Designing a nanobody against an HPt domain-containing protein

The target is an HPt domain-containing protein from Gillisia: MPELPTLDTIKEISSGDKKFEKRLVSIIKRELPLEIEQYNKDFEADSLKKVADIVHKLNHKINIFGLGEGSRKAVDFENELRSGSSEMKNEFDAILETMSRFLNTL

The starting binder is a nanobody, numbered sequentially along its chain: EVQLVESGGGLVQAGESLRLSCAASGSIKNALSLGWYRQPPGKQREGVAAIVPLVGDIYAESVKGRFAISKANAKNTVYLQMNSLRPEDTAVYYCKVSDVHGSYWGQGTQVTVSS

In silico complex, binder last:
């Protein structure tokens, strides 16, 4: 069963303060598309070590959305990239698409 | 369970500075958030500033540019530097730490800013 992103972690961090919640969401809305763009650019350049670095950053967003299984896959993908392979790319890209769709509903 | 003790509050004049400290009884290295909240007299508690390692630092609009949050992992301490203080900053200031086990609050330290 595919897991779904939530705001549960963001809401816990914000402790009921709707202004803090909105600021956290706003930061993620700004940063995630830029990080995905950088991910695609680094992959097009076949710079797998740079891809691994941006996957590490993207995993911060995966975690903040409560995607625990996705985060384990991101760690495995990061390790694979640092070893010179990218077989998990399609699986990782699906996680990115899931997060982007979720952000668009906010 | 993490226990938090705030210090550094007091009575100051408008325009002056204070630095608040929040000492934690355990490691704050892996916290999901570390922050300061305040409760002005007769009002609801509101967020002031927070460090959220997975996202970045956030500030209430009313303190942005005047307050700065920081931490020292080796000392298990969170700081709030408060510059250019105004009478409306008068409040009890609370430290909060959140981790995978829950959220923990300090007992608060009073900050009073006279005009």
């Amino acid at each position: 069963m595919p897991e779904l992103p939530t705001l549960d972690t963001i809401k816990e961090i914000s402790s009921g303060d709707k202004k803090f919640e909105k600021r956290l969401v706003s930061i993620i809305k700004r940063e995630l598309p830029l990080e995905i763009e950088q991910y695609n650019k680094d992959f097009e350049a076949d710079s797998l070590k740079k891809v691994a670095d941006i996957v590490h950053k993207l995993n911060h967003k995966i975690n903040i959305f409560g995607l625990g299984e996705g985060s384990r896959k991101a760690v495995d993908f990061e390790n694979e990239l640092r070893s010179g392979s990218s077989e998990m790319k399609n699986e990782f890209d699906a996680i990115l698409e899931t997060m982007s769709r979720f952000l668009n509903t906010l | 369970e993490v226990q938090l003790v705030e210090s550094g509050g007091g009575l100051v004049q408008a325009g002056e500075s204070l630095r608040l400290s929040c000492a934690a009884s355990g490691s704050i290295k892996n916290a999901l958030s570390l922050g300061w909240y305040r409760q002005p007299p007769g009002k609801q508690r509101e967020g002031v500033a927070a460090i959220v390692p997975l996202v970045g630092d956030i500030y209430a609009e009313s303190v942005k540019g005047r307050f700065a949050i920081s931490k020292a992992n080796a000392k298990n301490t969170v700081y709030l530097q408060m510059n250019s203080l105004r009478p409306e900053d008068t409040a009890v200031y609370y430290c909060k730490v959140s981790d995978v086990h829950g959220s923990y609050w300090g007992q608060g330290t009073q900050v009073t800013v006279s005009s």

All structures and outcomes here come from a predictive model, and real binding may differ.

We begin with S33M, in the binder's CDR1, and predicted binding is sharply reduced. The small Ser33 rests against the target's Ile13, whereas with methionine the model cannot place the binder reliably. There may be no room for a longer side chain. The starting design remains our template, the best design so far.

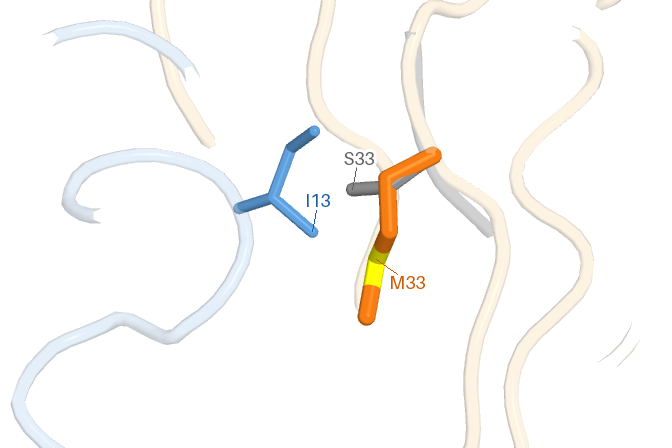
S33M beside the target's Ile13, with the old side chain in gray, the new one in orange and the target in blue. These views use one predicted model apiece and draw its polar contacts as dashes; the text counts only contacts that most of the models share.

Next comes V55T, in CDR2, and this candidate ranks lower. The binder's Val55 lies on a hydrophobic patch formed by the target's Leu24, Ile27, Ile28 and Ile64. Threonine has nearly the same shape, yet gives no dependable pose. Its hydroxyl probably finds little here to compensate for leaving water.

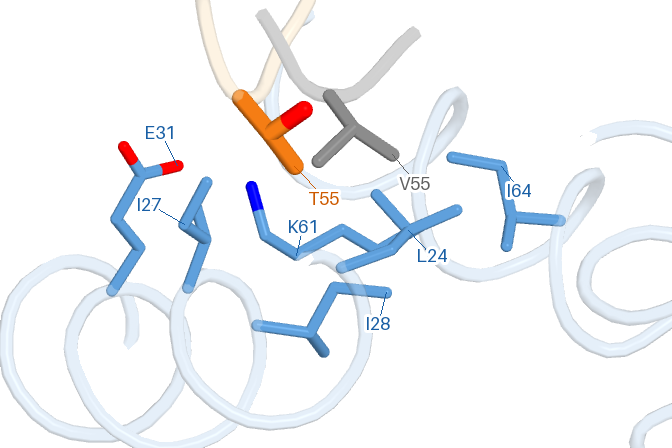
V55T among the target's Leu24, Ile27, Ile28 and Ile64.

With A50Y and V52Y together in CDR2, the modelled interface deteriorates badly. The binder's Ala50 grazes the target's Phe20, and Val52 sits against the target's Ile13 and Leu24. With the tyrosines, the binder's placement becomes uncertain. Crowding seems likely, though we cannot say which ring is responsible.

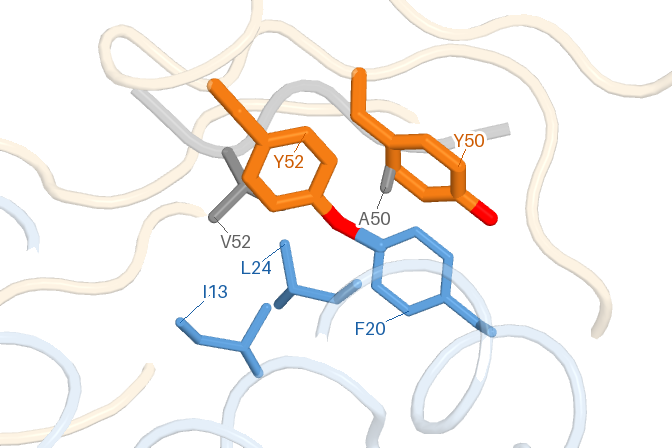
A50Y and V52Y near the target's Ile13, Phe20 and Leu24.

The pair V55K and I58Y, also in CDR2, ranks far lower. Lysine brings a charge to the hydrophobic patch, while tyrosine replaces an isoleucine nestled against the target's Phe20 and Leu24. No trustworthy complex emerges, and either the charge or the added bulk could account for that.

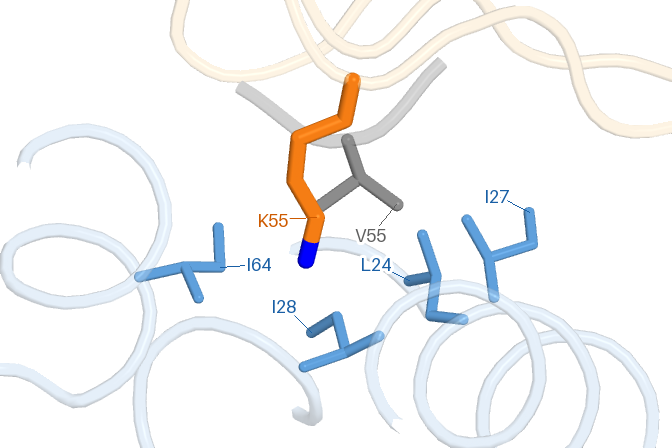
V55K, laid onto the earlier design's pose, with the target's Leu24, Ile27, Ile28 and Ile64.

Now we move to CDR3 with V100K, and predicted binding is improved. Neither valine nor lysine touches the target consistently, so the contacts offer no explanation. Lysine generally suits an exposed position, but that is only a guess here. This candidate becomes the template.

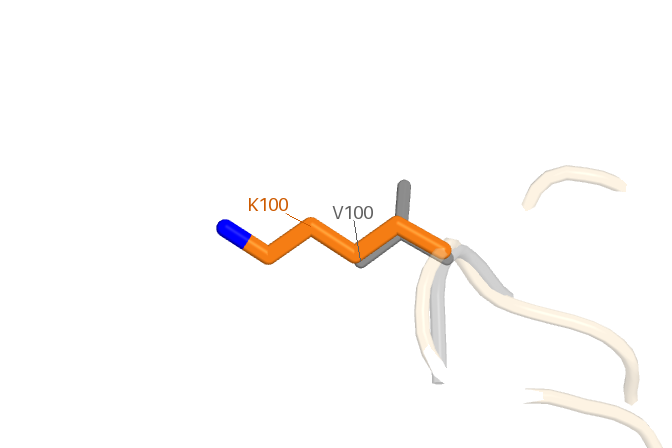
V100K, with no target residue close enough to be drawn.

K96N, at the base of CDR3, reduces predicted binding. The binder's Lys96 forms hydrogen bonds with the target's Ser15 and with the backbone of its Glu12 and Ile13. Asparagine keeps only the Ser15 bond, and the binder's Leu54 also leaves the target's Ile64. A long, positively charged side chain appears better suited to reaching the backbone oxygens at this helix end.

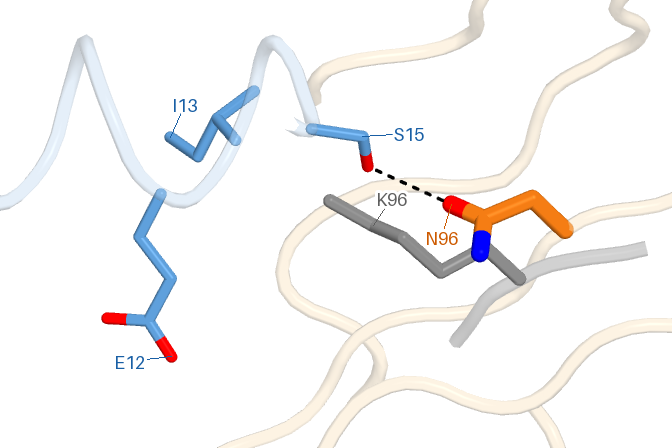
K96N with the target's Glu12, Ile13 and Ser15.

Combining S33T with S103V in CDR3 gives a candidate that ranks lower. The binder's Thr33 stays against the target's Ile13 and adds a hydrogen bond to its Glu12, but Val103 cannot make the bond that Ser103 had with that glutamate. The binder's Lys96 gains a salt bridge to Glu12 while releasing the Ile13 backbone, and some hydrophobic packing disappears. We cannot separate the two mutations' effects.

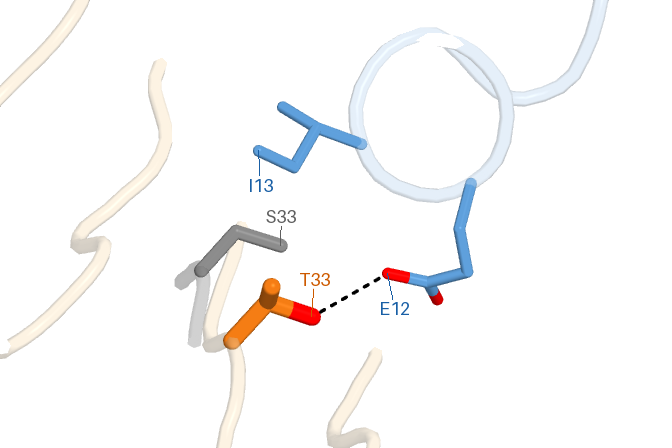
S33T beside the target's Glu12 and Ile13.

V55T returns, now on the template carrying Lys100, and predicted binding is greatly reduced. Once again, valine's packing against the target's hydrophobic patch gives way to an unreliable pose. Seeing this in both backgrounds strengthens the inference that the position needs a nonpolar side chain.

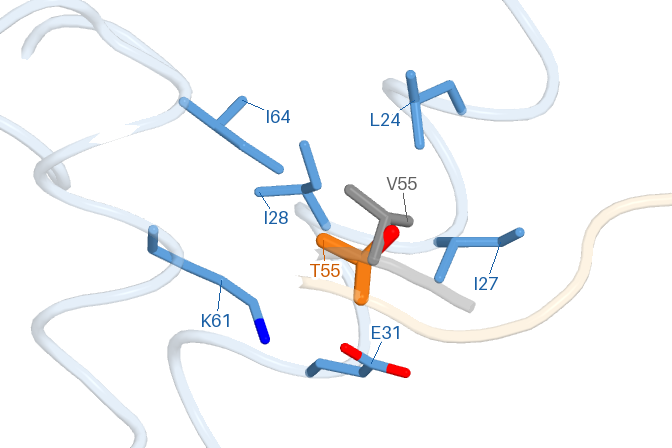
V55T facing the target's Leu24, Ile27, Ile28 and Ile64.

When V52I is joined by G102R in CDR3, the modelled interface deteriorates. The binder's Ile52 meets the target's Ile13 and Leu24 just as valine does, and Arg102, like glycine, only brushes the target's Glu12. Nearby, the binder's Val55 loses the target's Ile28 and its Ile58 loses Leu24, although its Tyr59 gains a backbone bond to the target's Arg23. Extra bulk at position 52 may displace its neighbours, but the arginine could also matter.

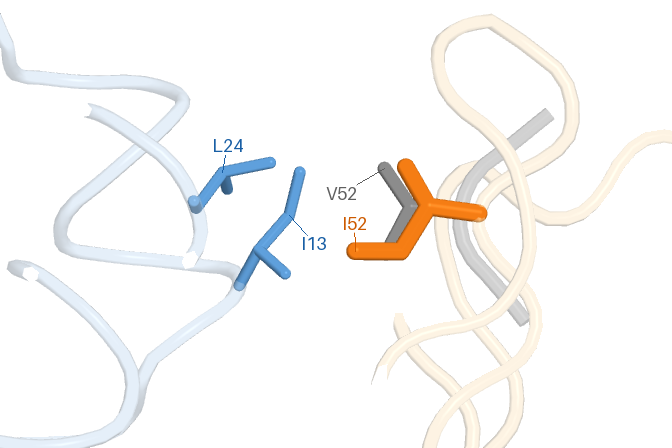
V52I against the target's Ile13 and Leu24.

Next we have V55Y with I58F, and the result ranks much lower. The binder's Tyr55 covers the hydrophobic patch and hydrogen bonds to the target's Lys61, while Phe58 keeps the target's Phe20 and Arg23 but loses Leu24. The whole binder shifts, breaking the backbone bond from its Gly47 to the target's Asp17 and pulling its Val52 off Ile13. The rings seem to fit only at the expense of contacts elsewhere.

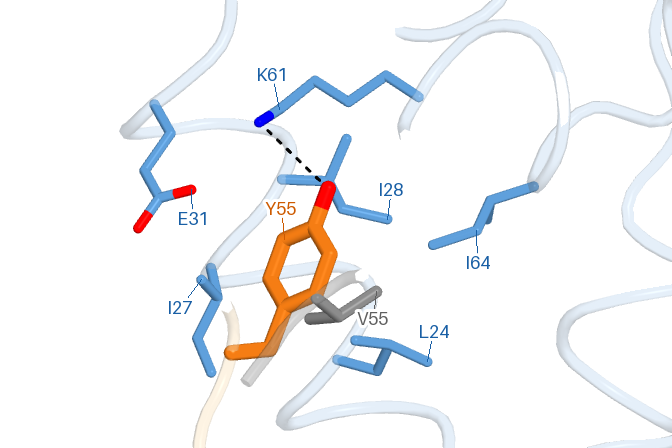
V55Y with the target's Leu24, Ile27, Ile28, Lys61 and Ile64.

K96E reverses a charge, and predicted binding is strongly reduced. Lysine donates hydrogen bonds to the target's Ser15 and the backbone of Glu12 and Ile13, whereas glutamate leaves the model unsure where the binder sits. A carboxylate cannot donate those bonds and would probably be repelled by Glu12.

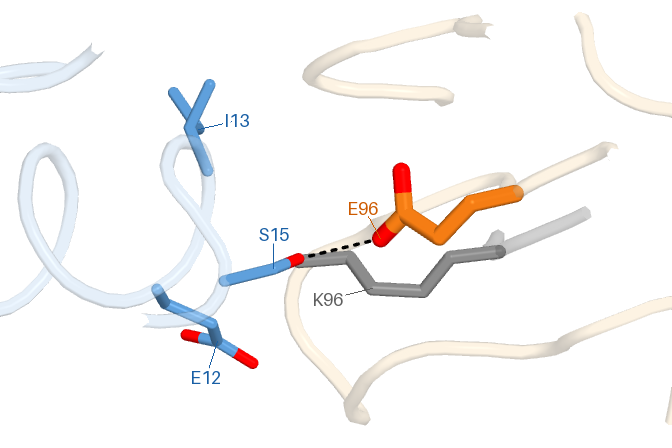
K96E near the target's Glu12, Ile13 and Ser15.

With K96L, the candidate ranks far below the template. Leucine makes none of lysine's hydrogen bonds and hardly reaches the target's Ser15, which also loses contact with the binder's Trp105. Taken together, the substitutions here suggest that lysine's reach and charged amino group both count.

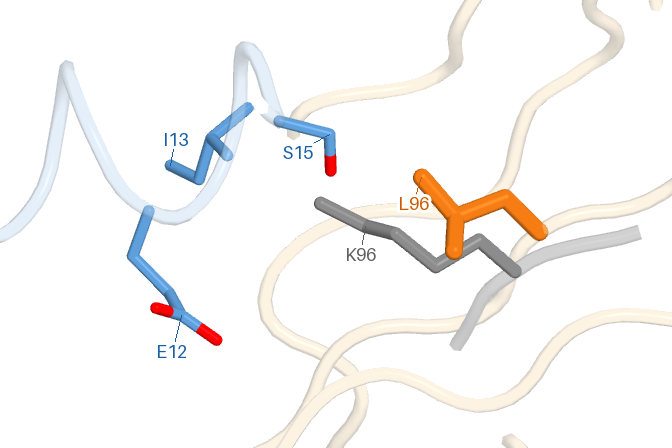
K96L near the target's Glu12, Ile13 and Ser15.

L32T, in CDR1, leaves predicted binding essentially unchanged. Leucine only skims the target's Ile13, and threonine has no lasting contact. The binder's Lys96 and Ser98 gain polar interactions with the target's Glu12, while contacts with its Phe20, Ile28 and Ile13 backbone are lost. These changes may cancel out, and we keep the template.

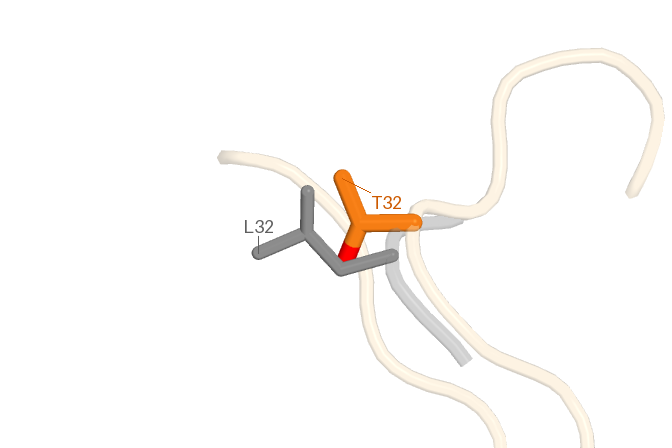
L32T, with no target residue within drawing range.

Back in CDR2, G56T greatly improves predicted binding. Glycine has no stable partner, but threonine hydrogen bonds to the target's Glu31 through both its backbone and its hydroxyl, which plausibly anchors the loop. Packing rearranges too: the binder's Val52 reaches the target's Ile64, its Leu54 trades Ile64 for Lys57, and its Val55 leaves Leu24. The binder's Tyr59 also gains a backbone bond to the target's Arg23. We carry Thr56 forward alongside Lys100.

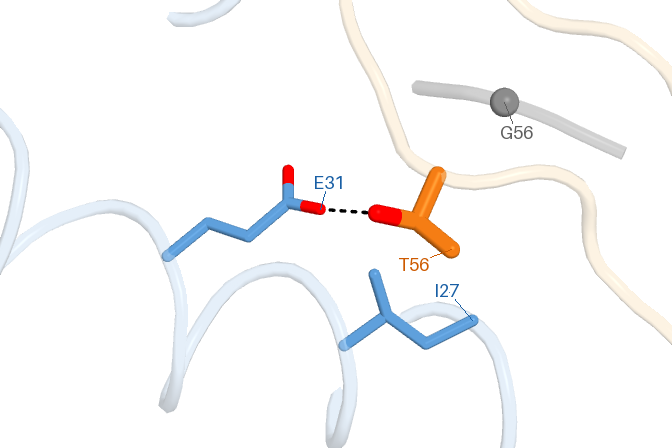
G56T beside the target's Ile27 and Glu31.

L54E and I58V come together in CDR2, and the modelled interface improves. Like leucine, the binder's Glu54 lies against the target's Lys57 and His60, with a backbone bond to its Lys61. Val58 retains isoleucine's contacts with the target's Phe20, Arg23, Leu24 and Ile27, and the binder's Pro53 now meets His60. An acid may suit those basic neighbours, although no salt bridge appears, or the smaller valine may let the loop settle. Neither is tested alone, and both enter the template.

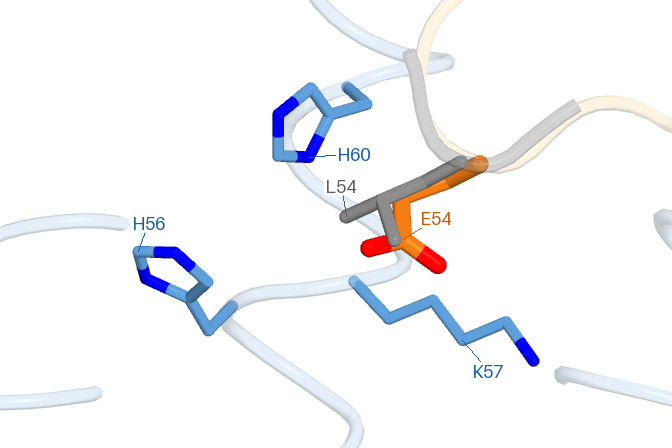
L54E near the target's His56, Lys57 and His60.

The D57I candidate, another CDR2 change, ranks lower. Aspartate and isoleucine alike make only glancing contact with the target's Ile27. The binder's Val55 and Thr56 pick up some packing, but its Pro53 leaves the target's His60, and its Glu54 loses the target's Lys57 and Lys61. The cost may be indirect, arising from how the loop sits.

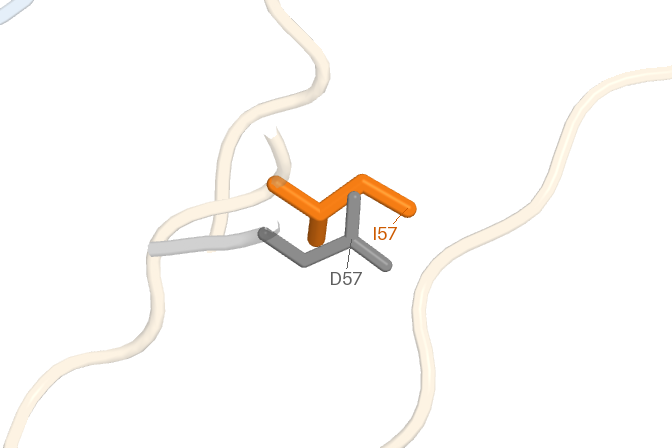
D57I, with no target residue near enough to be shown.

With P53S and T56Y in CDR2, predicted binding is heavily reduced. The binder's Ser53 replaces proline's packing on the target's His60 with a backbone hydrogen bond and touches its Ile64. Tyr56 lies against the target's Glu31, Lys61 and Ile64 and bonds to Lys61, but threonine's bonds to Glu31 vanish. The binder's Glu54 also loses its partners, so the new contacts seem a poor exchange.

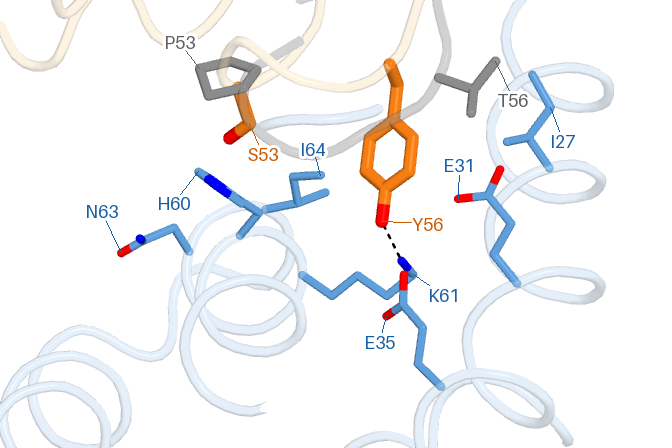
T56Y and P53S, with the old binder laid onto the new pose, near the target's Glu31, His60, Lys61 and Ile64.

T56Y on its own ranks far lower as well. The ring leans on the target's Ile27 and Glu31 without threonine's hydrogen bonds, while the binder's Pro53 loses the target's His60 and its Glu54 loses Lys57 and Lys61. Tyrosine alone is therefore enough to cause a large predicted loss, probably because its hydroxyl sits too far from the backbone to do threonine's job.

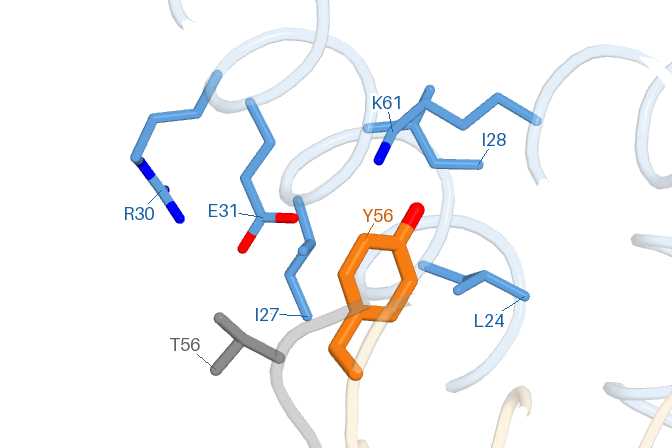
T56Y with the target's Ile27 and Glu31.

The best design overall carries L54E, G56T, I58V and V100K. It ranks far above the start, and its interface is predicted with confidence: EVQLVESGGGLVQAGESLRLSCAASGSIKNALSLGWYRQPPGKQREGVAAIVPEVTDVYAESVKGRFAISKANAKNTVYLQMNSLRPEDTAVYYCKVSDKHGSYWGQGTQVTVSS

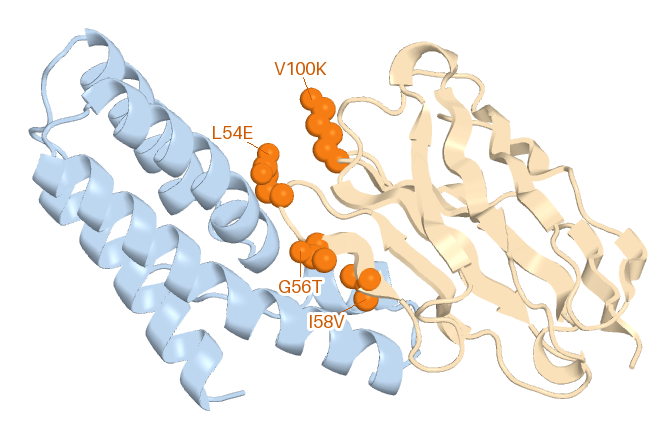
The whole final complex, with the target in pale blue, the binder in pale orange and the side chains that differ from the start as orange spheres.

So what does this target want? On its hydrophobic helical face, made of Ile13, Phe20, Leu24, Ile27 and Ile64, the predictions favor compact nonpolar side chains: the binder's Ala50, Val52, Val55 and Val58, with a small Ser33 alongside. Every candidate that puts an aromatic ring at these positions ranks far lower, although always as a double mutation. Methionine at 33 and polar or charged residues at 55 also look best avoided.

Around that face, the predictions favor well-placed polar groups. The binder's Thr56, a short hydrogen bond donor to the target's Glu31, gives the clearest gain. Its Lys96 engages the target's Glu12 and Ser15, and the shorter, nonpolar and acidic replacements all fare worse. The binder's Ser103 also bonds to Glu12, while its Pro53 and Glu54 cover the region of the target's His60, Lys57 and Lys61. In the framework, the binder's Tyr37 and Trp105 meet the target's Ser15, its Gly47 bonds to Asp17, and its Glu61 forms a salt bridge with Arg23.

Away from direct contact, the model prefers lysine to valine at binder position 100 and aspartate to isoleucine at 57, for less certain reasons. Above all, the predictions favor a snug fit that preserves the hydrogen bonds to the target's Glu12, Ser15 and Glu31 over bulk that adds contacts of its own.